Mutating a nanobody against a Sphingobacteriaceae ester cyclase

Target, the ester cyclase: MSTENNTPNMVQPITKATIEAIQAFYMAWQTNDLTIVDALFSPDWQDIPMAPGQKAGPEGLKNLIAVFQQTFPDVKITLQDIFGTAERIAVRAEMTFTHDKEFMGIPPANKKVTVSTLELHHLKDGKITHTWHLEDWFGLLTQSRSSENLNHSDHEI

Starting nanobody, numbered sequentially along the chain: QVQLVESGGGLVQAGGSLRLSCAASGRTSNIVRMGWFRQAPGKEREFVAVVDLIRNKTDYAHSVKGRFTISRDNAKNTVYLQMNSLKPEDTAVYYCAVSRNVVDPDKYDYWGQGTQVTVSS

Predicted structure:
């Protein structure tokens, strides 16, 4: 007997069209062109974790993008890695922006900052159904603490 | 559902011009491509031109490149085909099509009823 006789179907590779769709999604954070969100995300998409006050599904995602871009209009996304299968996609990226406003409880660093991100997307029937995501907010906090110490010294004179 | 309405077909002399329009209505928020195809009598339907709304690219069949221009009215979900320097071999029924499949954008989900273009010599 041989387990090789019934080799499971191979995991389907990620396609160029899917990579391009993912790239368009990340570019939406710079441009606020949200057409890709309706095209790529399932109506019952789960964002893990959700931000405070985030509405569920694609409408919540559109709102997050719009608010972030409005808060930090010079945001730029650099995609470092996109890889995976047709159904599971990992993305490593960097965001750069001028951190001149409090964000997520983090006081402003008052300079251009870089925040690394890692995201895992699950796709079904050509739509993203789940996104697990992490951003290096601790790194942002560290940058803010250095700037806060400088600002505190300035204020005391 | 998406509904597509073509217009602008007709009879024209060789060397002349026509402008086709296709208006999309209904659930249009996730349209990713809009394009034109044509079918001459006794032939298979063939690609003419496409605009990709996500990738911001246009593409044309070799036989029409330089003569036809696809364009879009962003506000109205309308795509146009400007056809210049028309030849008798451009005679066909022209169909508008849309794709809503961002990961397989050559899969066209909705088609119009077609509009006749006849080019006489």
């Amino acid at each position: 007997m041989s387990t090789e006789n019934n080799t499971p179907n191979m995991v389907q590779p990620i396609t160029k069209a899917t990579i391009e769709a993912i790239q368009a999604f990340y570019m939406a954070w710079q441009t606020n062109d949200l057409t890709i969100v309706d095209a790529l995300f399932s109506p019952d998409w789960q964002d893990i974790p959700m931000a405070p006050g985030q509405k569920a599904g694609p409408e919540g995602l559109k709102n997050l993008i719009a608010v972030f871009q409005q808060t930090f209009p010079d945001v730029k996304i650099t995609l470092q890695d996109i890889f995976g299968t047709a159904e599971r996609i990992a993305v490593r990226a960097e965001m750069t922006f001028t951190h001149d406003k409090e964000f997520m409880g983090i006081p402003p660093a008052n300079k251009k900052v870089t925040v690394s991100t890692l995201e895992l997307h699950h796709l079904k029937d050509g739509k993203i159904t789940h996104t697990w995501h992490l951003e290096d907010w601790f790194g942002l906090l560290t940058q803010s603490r250095s700037s806060e110490n400088l600002n505190h010294s300035d204020h005391e004179i | 559902q998406v509904q597509l309405v073509e217009s602008g077909g007709g009879l024209v002399q060789a060397g002349g011009s026509l402008r086709l329009s296709c208006a999309a209505s209904g659930r249009t928020s996730n349209i990713v491509r809009m394009g034109w195809f044509r079918q001459a009598p006794g032939k298979e339907r063939e690609f003419v031109a496409v605009v990709d709304l996500i990738r911001n690219k246009t593409d044309y069949a070799h036989s029409v490149k330089g003569r036809f221009t696809i364009s879009r009215d962003n506000a109205k979900n309308t795509v146009y085909l400007q056809m210049n320097s028309l030849k008798p071999e451009d005679t066909a029924v022209y169909y508008c099509a849309v794709s809503r499949n961002v990961v397989d954008p050559d899969k066209y989900d909705y088609w119009g009823q077609g509009t006749q273009v006849t080019v006489s010599s």

All structures and outcomes here are computed predictions, untested by experiment.

Step 1. The template, meaning the best design so far, is initially the starting nanobody. N30L+R55H+V102D+P105L alters all three binding loops. Binder N30 lies against target D38 and A39, R55 forms a salt bridge with target E20, V102 meets target A21, A39 and L40, and P105 rests on target A17. Modeling suggests much looser binding. No reliable pose emerges, perhaps because aspartate brings charge to a nonpolar patch while histidine weakens the salt bridge.

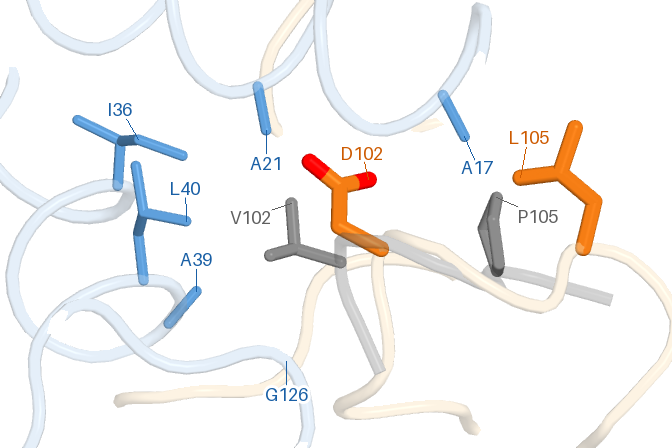
V102D and P105L overlaid on the template's pose, with old side chains gray, new ones orange and target residues, including A17, A21 and L40, blue. In every panel, a dashed line is a polar contact in that particular model; a bond that most other predictions lack is treated as absent in the text.

Step 2. In S29D+I31L+R55H+V102F, R55 and V102 change again, along with two CDR1 residues: S29, against target D38, and I31, grazing target T35. The prediction is a large step backward, with no dependable placement. D29 may repel target D38, and phenylalanine may crowd the valine's site.

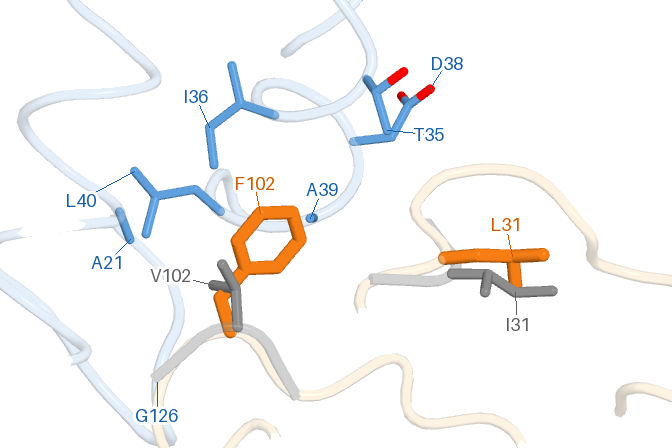
V102F and I31L overlaid on the template's pose near target A21, T35 and L40.

Step 3. N30S+N56R shortens the side chain against target D38 and A39 and lengthens a CDR2 residue that has no consistent partner. The mutant is predicted to rank above the template and replaces it. S30 only brushes target D38, A39 and K127, while R56 forms a salt bridge with target D33. That charge pair plausibly helps, though neither mutation is tested alone.

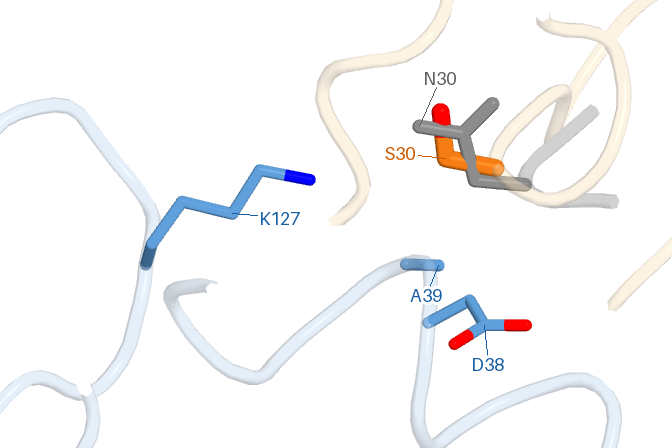
N30S beside target D38, A39 and K127.

Step 4. I54D+N101Q changes a CDR2 residue resting on target T35 and I36 and a CDR3 residue skimming target G126. Computed binding is far worse than the template's, and the pose is uncertain. Aspartate is costly to remove from water, so it probably suits this largely nonpolar contact poorly.

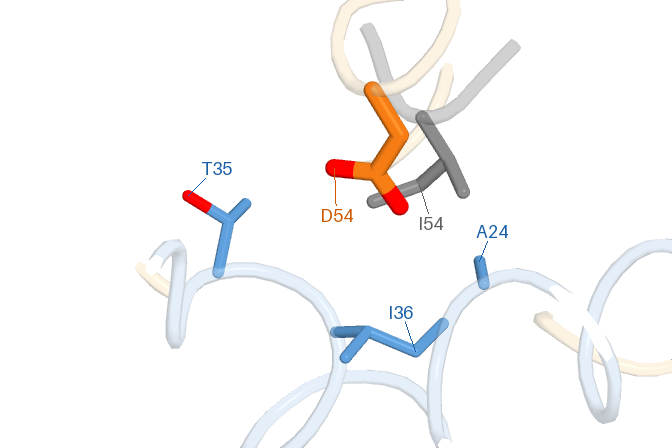
I54D overlaid on the template's pose near target A24, T35 and I36.

Step 5. S30E+V32W+V102Y+V103S replaces S30 and V32, both lightly touching target A39, V102 at the nonpolar patch, and V103, against target T18 and G126. The mutant is expected to underperform the template badly. The model cannot place it convincingly; two large rings and a carboxylate near target D38 are all possible causes.

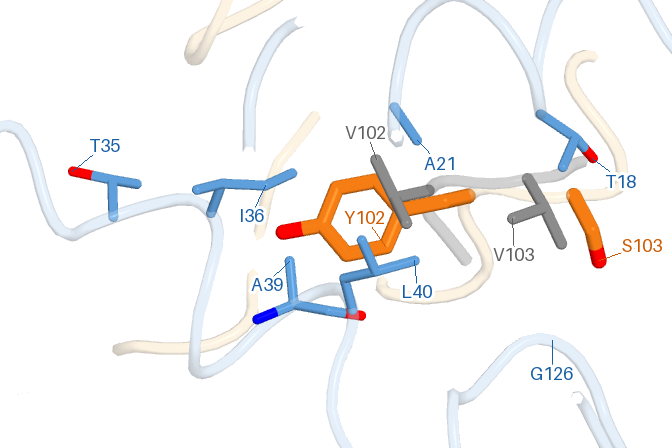
V102Y and V103S overlaid on the template's pose near target T18, A21 and L40.

Step 6. N101S+K107R makes two modest CDR3 changes: N101 only grazes target G126, and K107 has no lasting contact. The model suggests much weaker binding and settles on no pose. Such sparse contacts do not explain the loss.

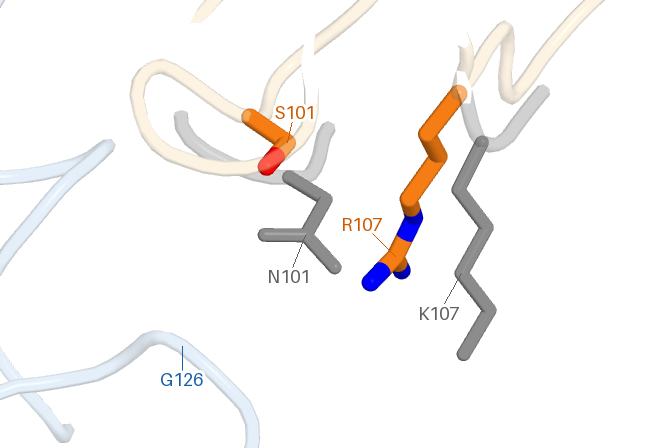
N101S and K107R, with target G126.

Step 7. R100L+V103S+P105V+K107R reworks CDR3, where R100 brushes target A39 and K127, V103 meets target T18 and G126, P105 meets target A17, and K107 has no steady partner. The mutant is a predicted improvement and becomes the template. L100 and S30 now make backbone hydrogen bonds to target K127, and S103 makes one to target T15. V105 just skims target A17, and R107 remains unpaired. I54 shifts from target T35 and I36 to A21 and A39, while R55 loses a hydrogen bond to the target A17 backbone. The binder seems to reseat, perhaps helped by removing a positive charge near target K127, but no mutation can be credited individually.

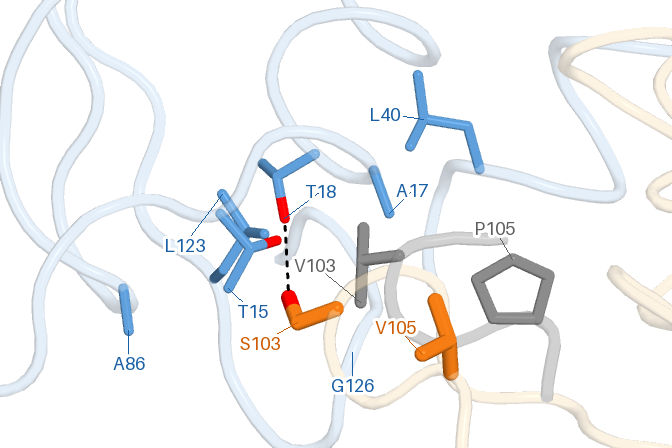
V103S and P105V near target T15, A17 and T18.

Step 8. R55K+R56N+L100I+N101D alters the arginines paired with target E20 and D33, L100 at target K127, and N101, which now hydrogen-bonds to the backbone of target D125. The mutant likely ranks far below the template, and its placement is unresolved. N56 cannot form a salt bridge, and D101 lacks asparagine's side-chain hydrogen donor; either could matter.

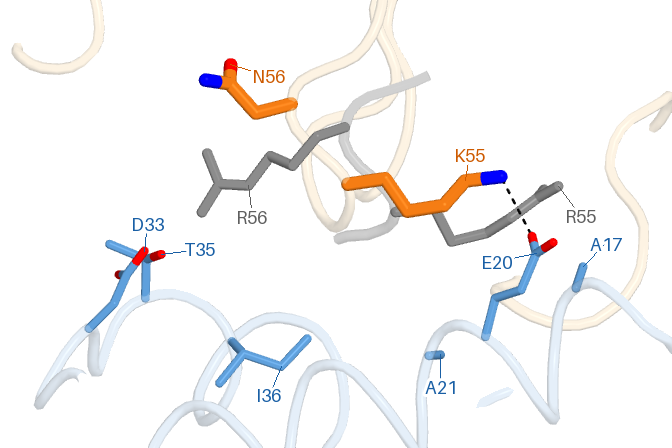
R55K and R56N near target E20 and D33.

Step 9. S29R+S103L enlarges two serines. S29 touches target D38 and shares a backbone hydrogen bond with target A39, while S103 bonds to target T15. The calculated result is far worse, without a trustworthy pose. Larger side chains may obstruct the close approach that backbone bonds require.

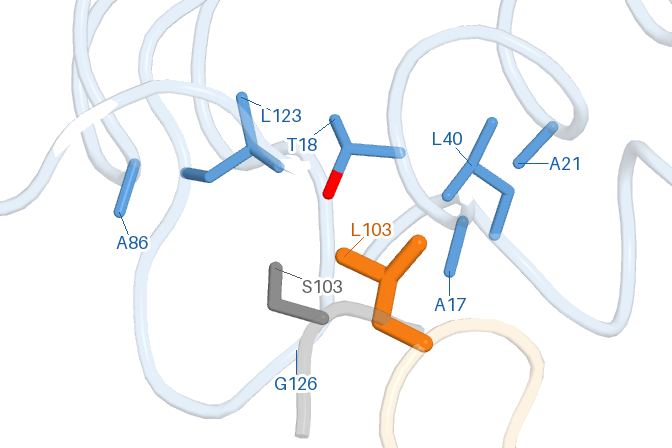
S103L near target A17, T18 and L123.

Step 10. S29T+S30K+R56N+V105P changes the serines bonded to target A39 and K127, the arginine paired with target D33, and the valine skimming target A17. Predicted binding falls far short of the template's, and no clear arrangement appears. K30 may repel target K127, while N56 again gives up a salt bridge.

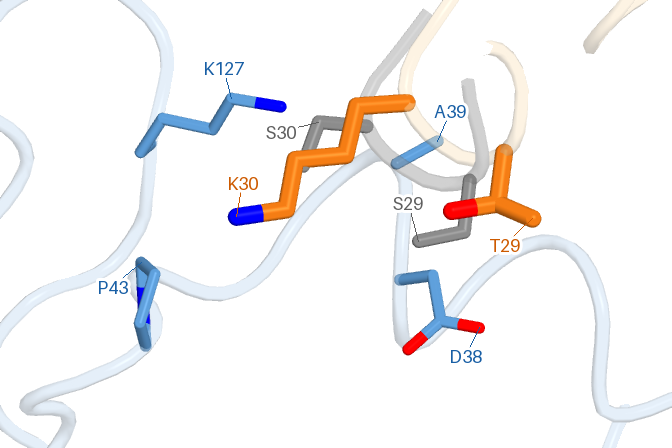
S30K and S29T near target D38, A39 and K127.

Step 11. S30K+N101R puts positive charges in place of the residues bonded to target K127 and D125. Modeling suggests that binding loosens greatly, leaving the pose undetermined. Although target D38 and D125 are acidic, long basic side chains may fit poorly so close to target K127.

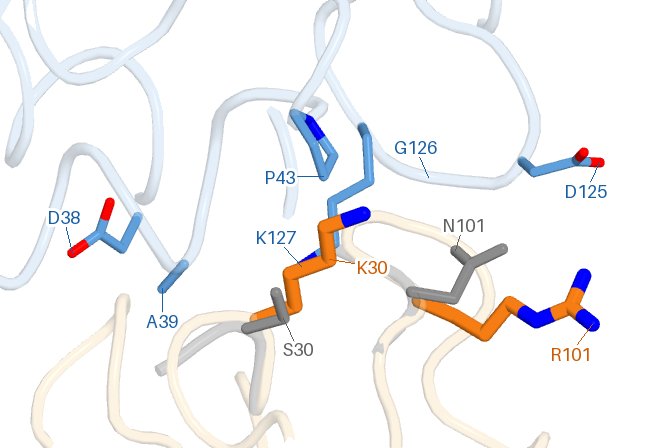
S30K and N101R overlaid on the template's pose near target D38, D125 and K127.

Step 12. S29Y+N101Y+V102S+S103E replaces residues hydrogen-bonded to target A39, D125, G126 and T15, respectively; V102 also rests against target L40. In the model this is a major setback, with no credible docking. The tyrosines and glutamate may crowd close contacts, and serine offers target L40 little nonpolar surface.

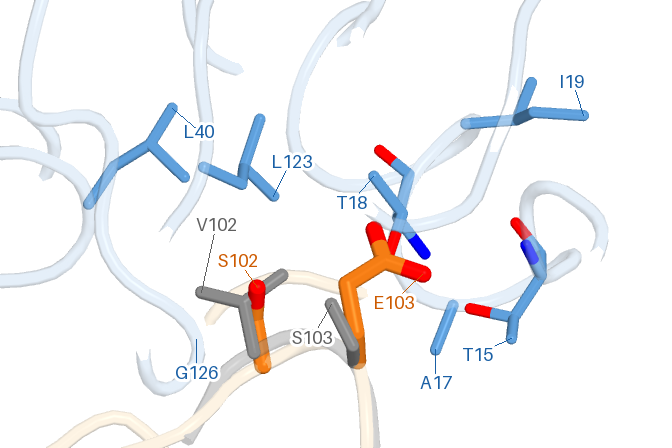
V102S and S103E overlaid on the template's pose near target T15, L40 and G126.

Step 13. I54M+V102I keeps both positions hydrophobic. I54 now lies against target A21, A39 and L40, and V102 against target L40 and G126. The mutant is predicted to rank far below the template. I102 keeps the valine's contacts, M54 trades target A21 for I36, and V32 settles against target A39. However, binder K57 loses a salt bridge with target E20, R55 leaves target A17, and N101 loses its bond to target D125. Even small shape changes here may disturb polar contacts nearby.

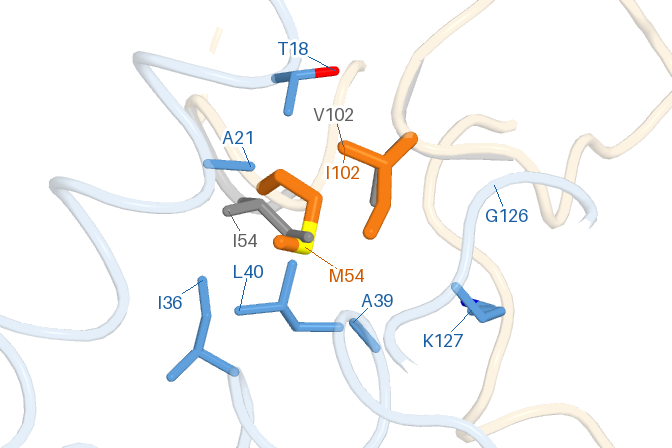
V102I and I54M near target A21, I36, A39 and L40.

Step 14. R55L+L100R removes the arginine that touches target A17 and pairs with E20, and restores arginine at the position bonded to target K127. Computed binding is much worse. R100 keeps the backbone bond, and L55 still touches target E20, but neither it nor K57 forms a salt bridge there. I54 also leaves target L40, and the N101 bond to target D125 disappears. Losing both charge pairs probably contributes.

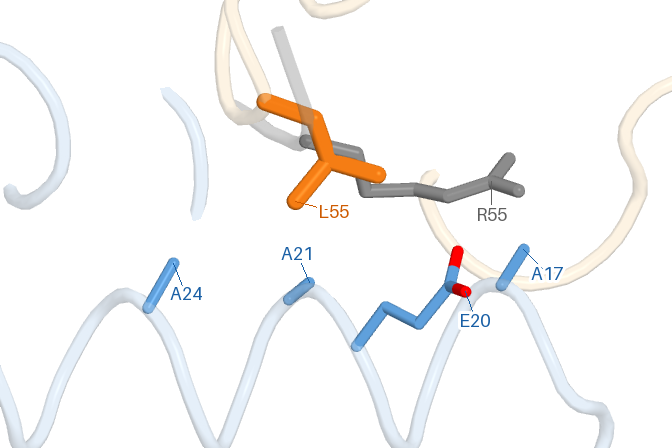
R55L near target A17, E20 and A21.

Step 15. I31S+R56S+L100I+N101S changes I31, which brushes target A39, and the residues engaging target D33, K127 and D125. The mutant is expected to trail the template by a wide margin. It docks differently, with binder I100 and S101 hydrogen-bonded to target E102 and I100 against target P108. Changing three polar anchoring points together may leave too little to hold the earlier pose.

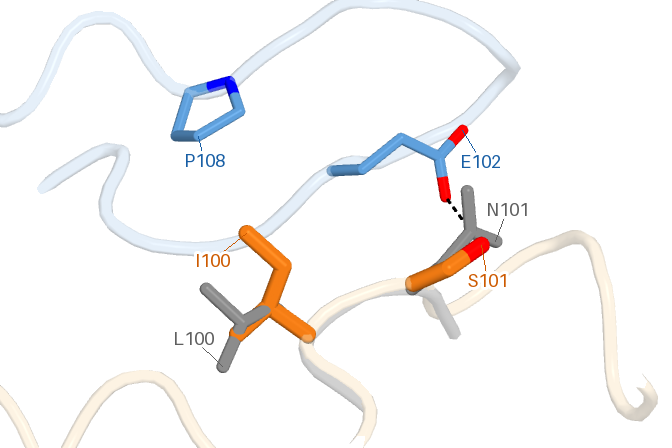
L100I and N101S near target E102 and P108, with the old binder overlaid on the new pose.

Step 16. S30T+I31L+V32T+L100F alters the two residues with backbone bonds to target K127, plus I31 and V32, which lightly touch target A39. The modeled complex suggests looser binding. All four positions keep their contacts, as backbone bonding can allow. N101 again loses its bond to target D125, which may account for the decline.

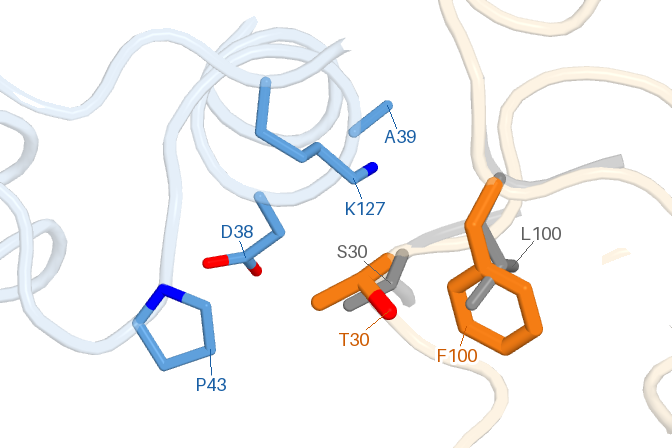
S30T and L100F near target D38, A39 and K127.

Step 17. S30Q+N101S+V102R+S103Q replaces the residues bonded to target K127, D125, G126 and T15, respectively. The prediction is a steep decline, with no firm pose. Arginine seems too long and too polar for the site beside target L40, though the other mutations may share responsibility.

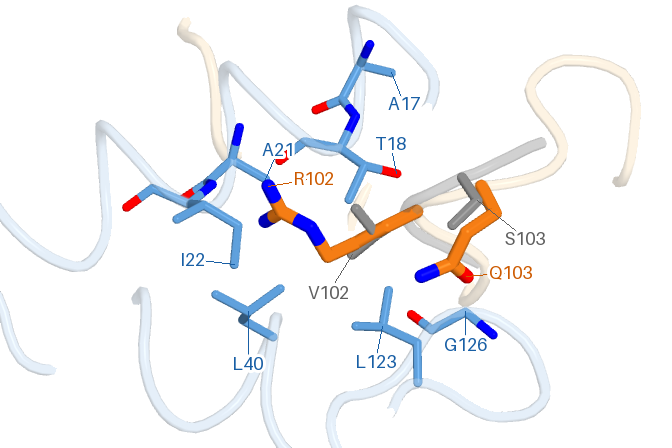
V102R and S103Q overlaid on the template's pose near target T18, L40 and G126.

Step 18. S29T+S30K+R56N+S103V changes the serines bonded to target A39, K127 and T15 and the arginine paired with target D33. The mutant likely ranks far below the template. Positions 29, 30 and 56 lose steady contact, and V103 rests on target G126. I54 returns to target I36, V102 to target A21, and R55 to its bond with the target A17 backbone. The binder appears to slip toward its starting arrangement.

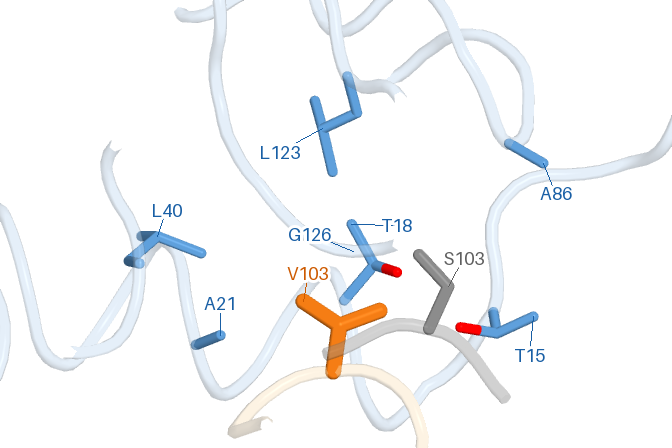
S103V near target T15, T18 and G126.

The best design comes from step 7 and carries N30S+N56R+R100L+V103S+P105V+K107R. It is predicted to bind far better than the starting nanobody, with moderate confidence in its interface.

Final nanobody: QVQLVESGGGLVQAGGSLRLSCAASGRTSSIVRMGWFRQAPGKEREFVAVVDLIRRKTDYAHSVKGRFTISRDNAKNTVYLQMNSLKPEDTAVYYCAVSLNVSDVDRYDYWGQGTQVTVSS

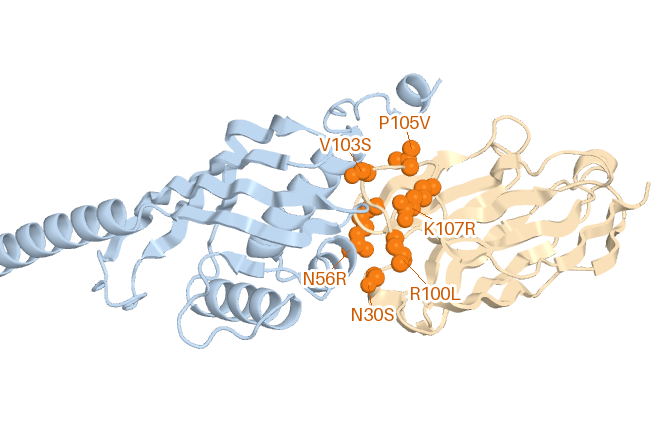
The final complex, with the target pale blue, the binder pale orange and side chains that differ from the start as orange spheres.

The predictions favor a compact hydrophobic center: binder I54 and V102 covering target A21, A39 and L40. Around it they favor positive residues at binder positions 55, 56 and 57, pairing with target E20 and D33, although K57 also lies near the like charge of target K16. Small serines at 29, 30 and 103, together with L100 and V102, suit the backbone hydrogen bonds to target A39, K127, T15 and G126. Asparagine is preferred at 101, where it reaches the backbone of target D125; every variant replacing it fares much worse in the model.

Because mutations are always tested in groups, these preferences remain inferences. They argue against charge or extra bulk at binder positions 54 and 102, long side chains in place of the three serines, and the loss of the CDR2 salt bridges.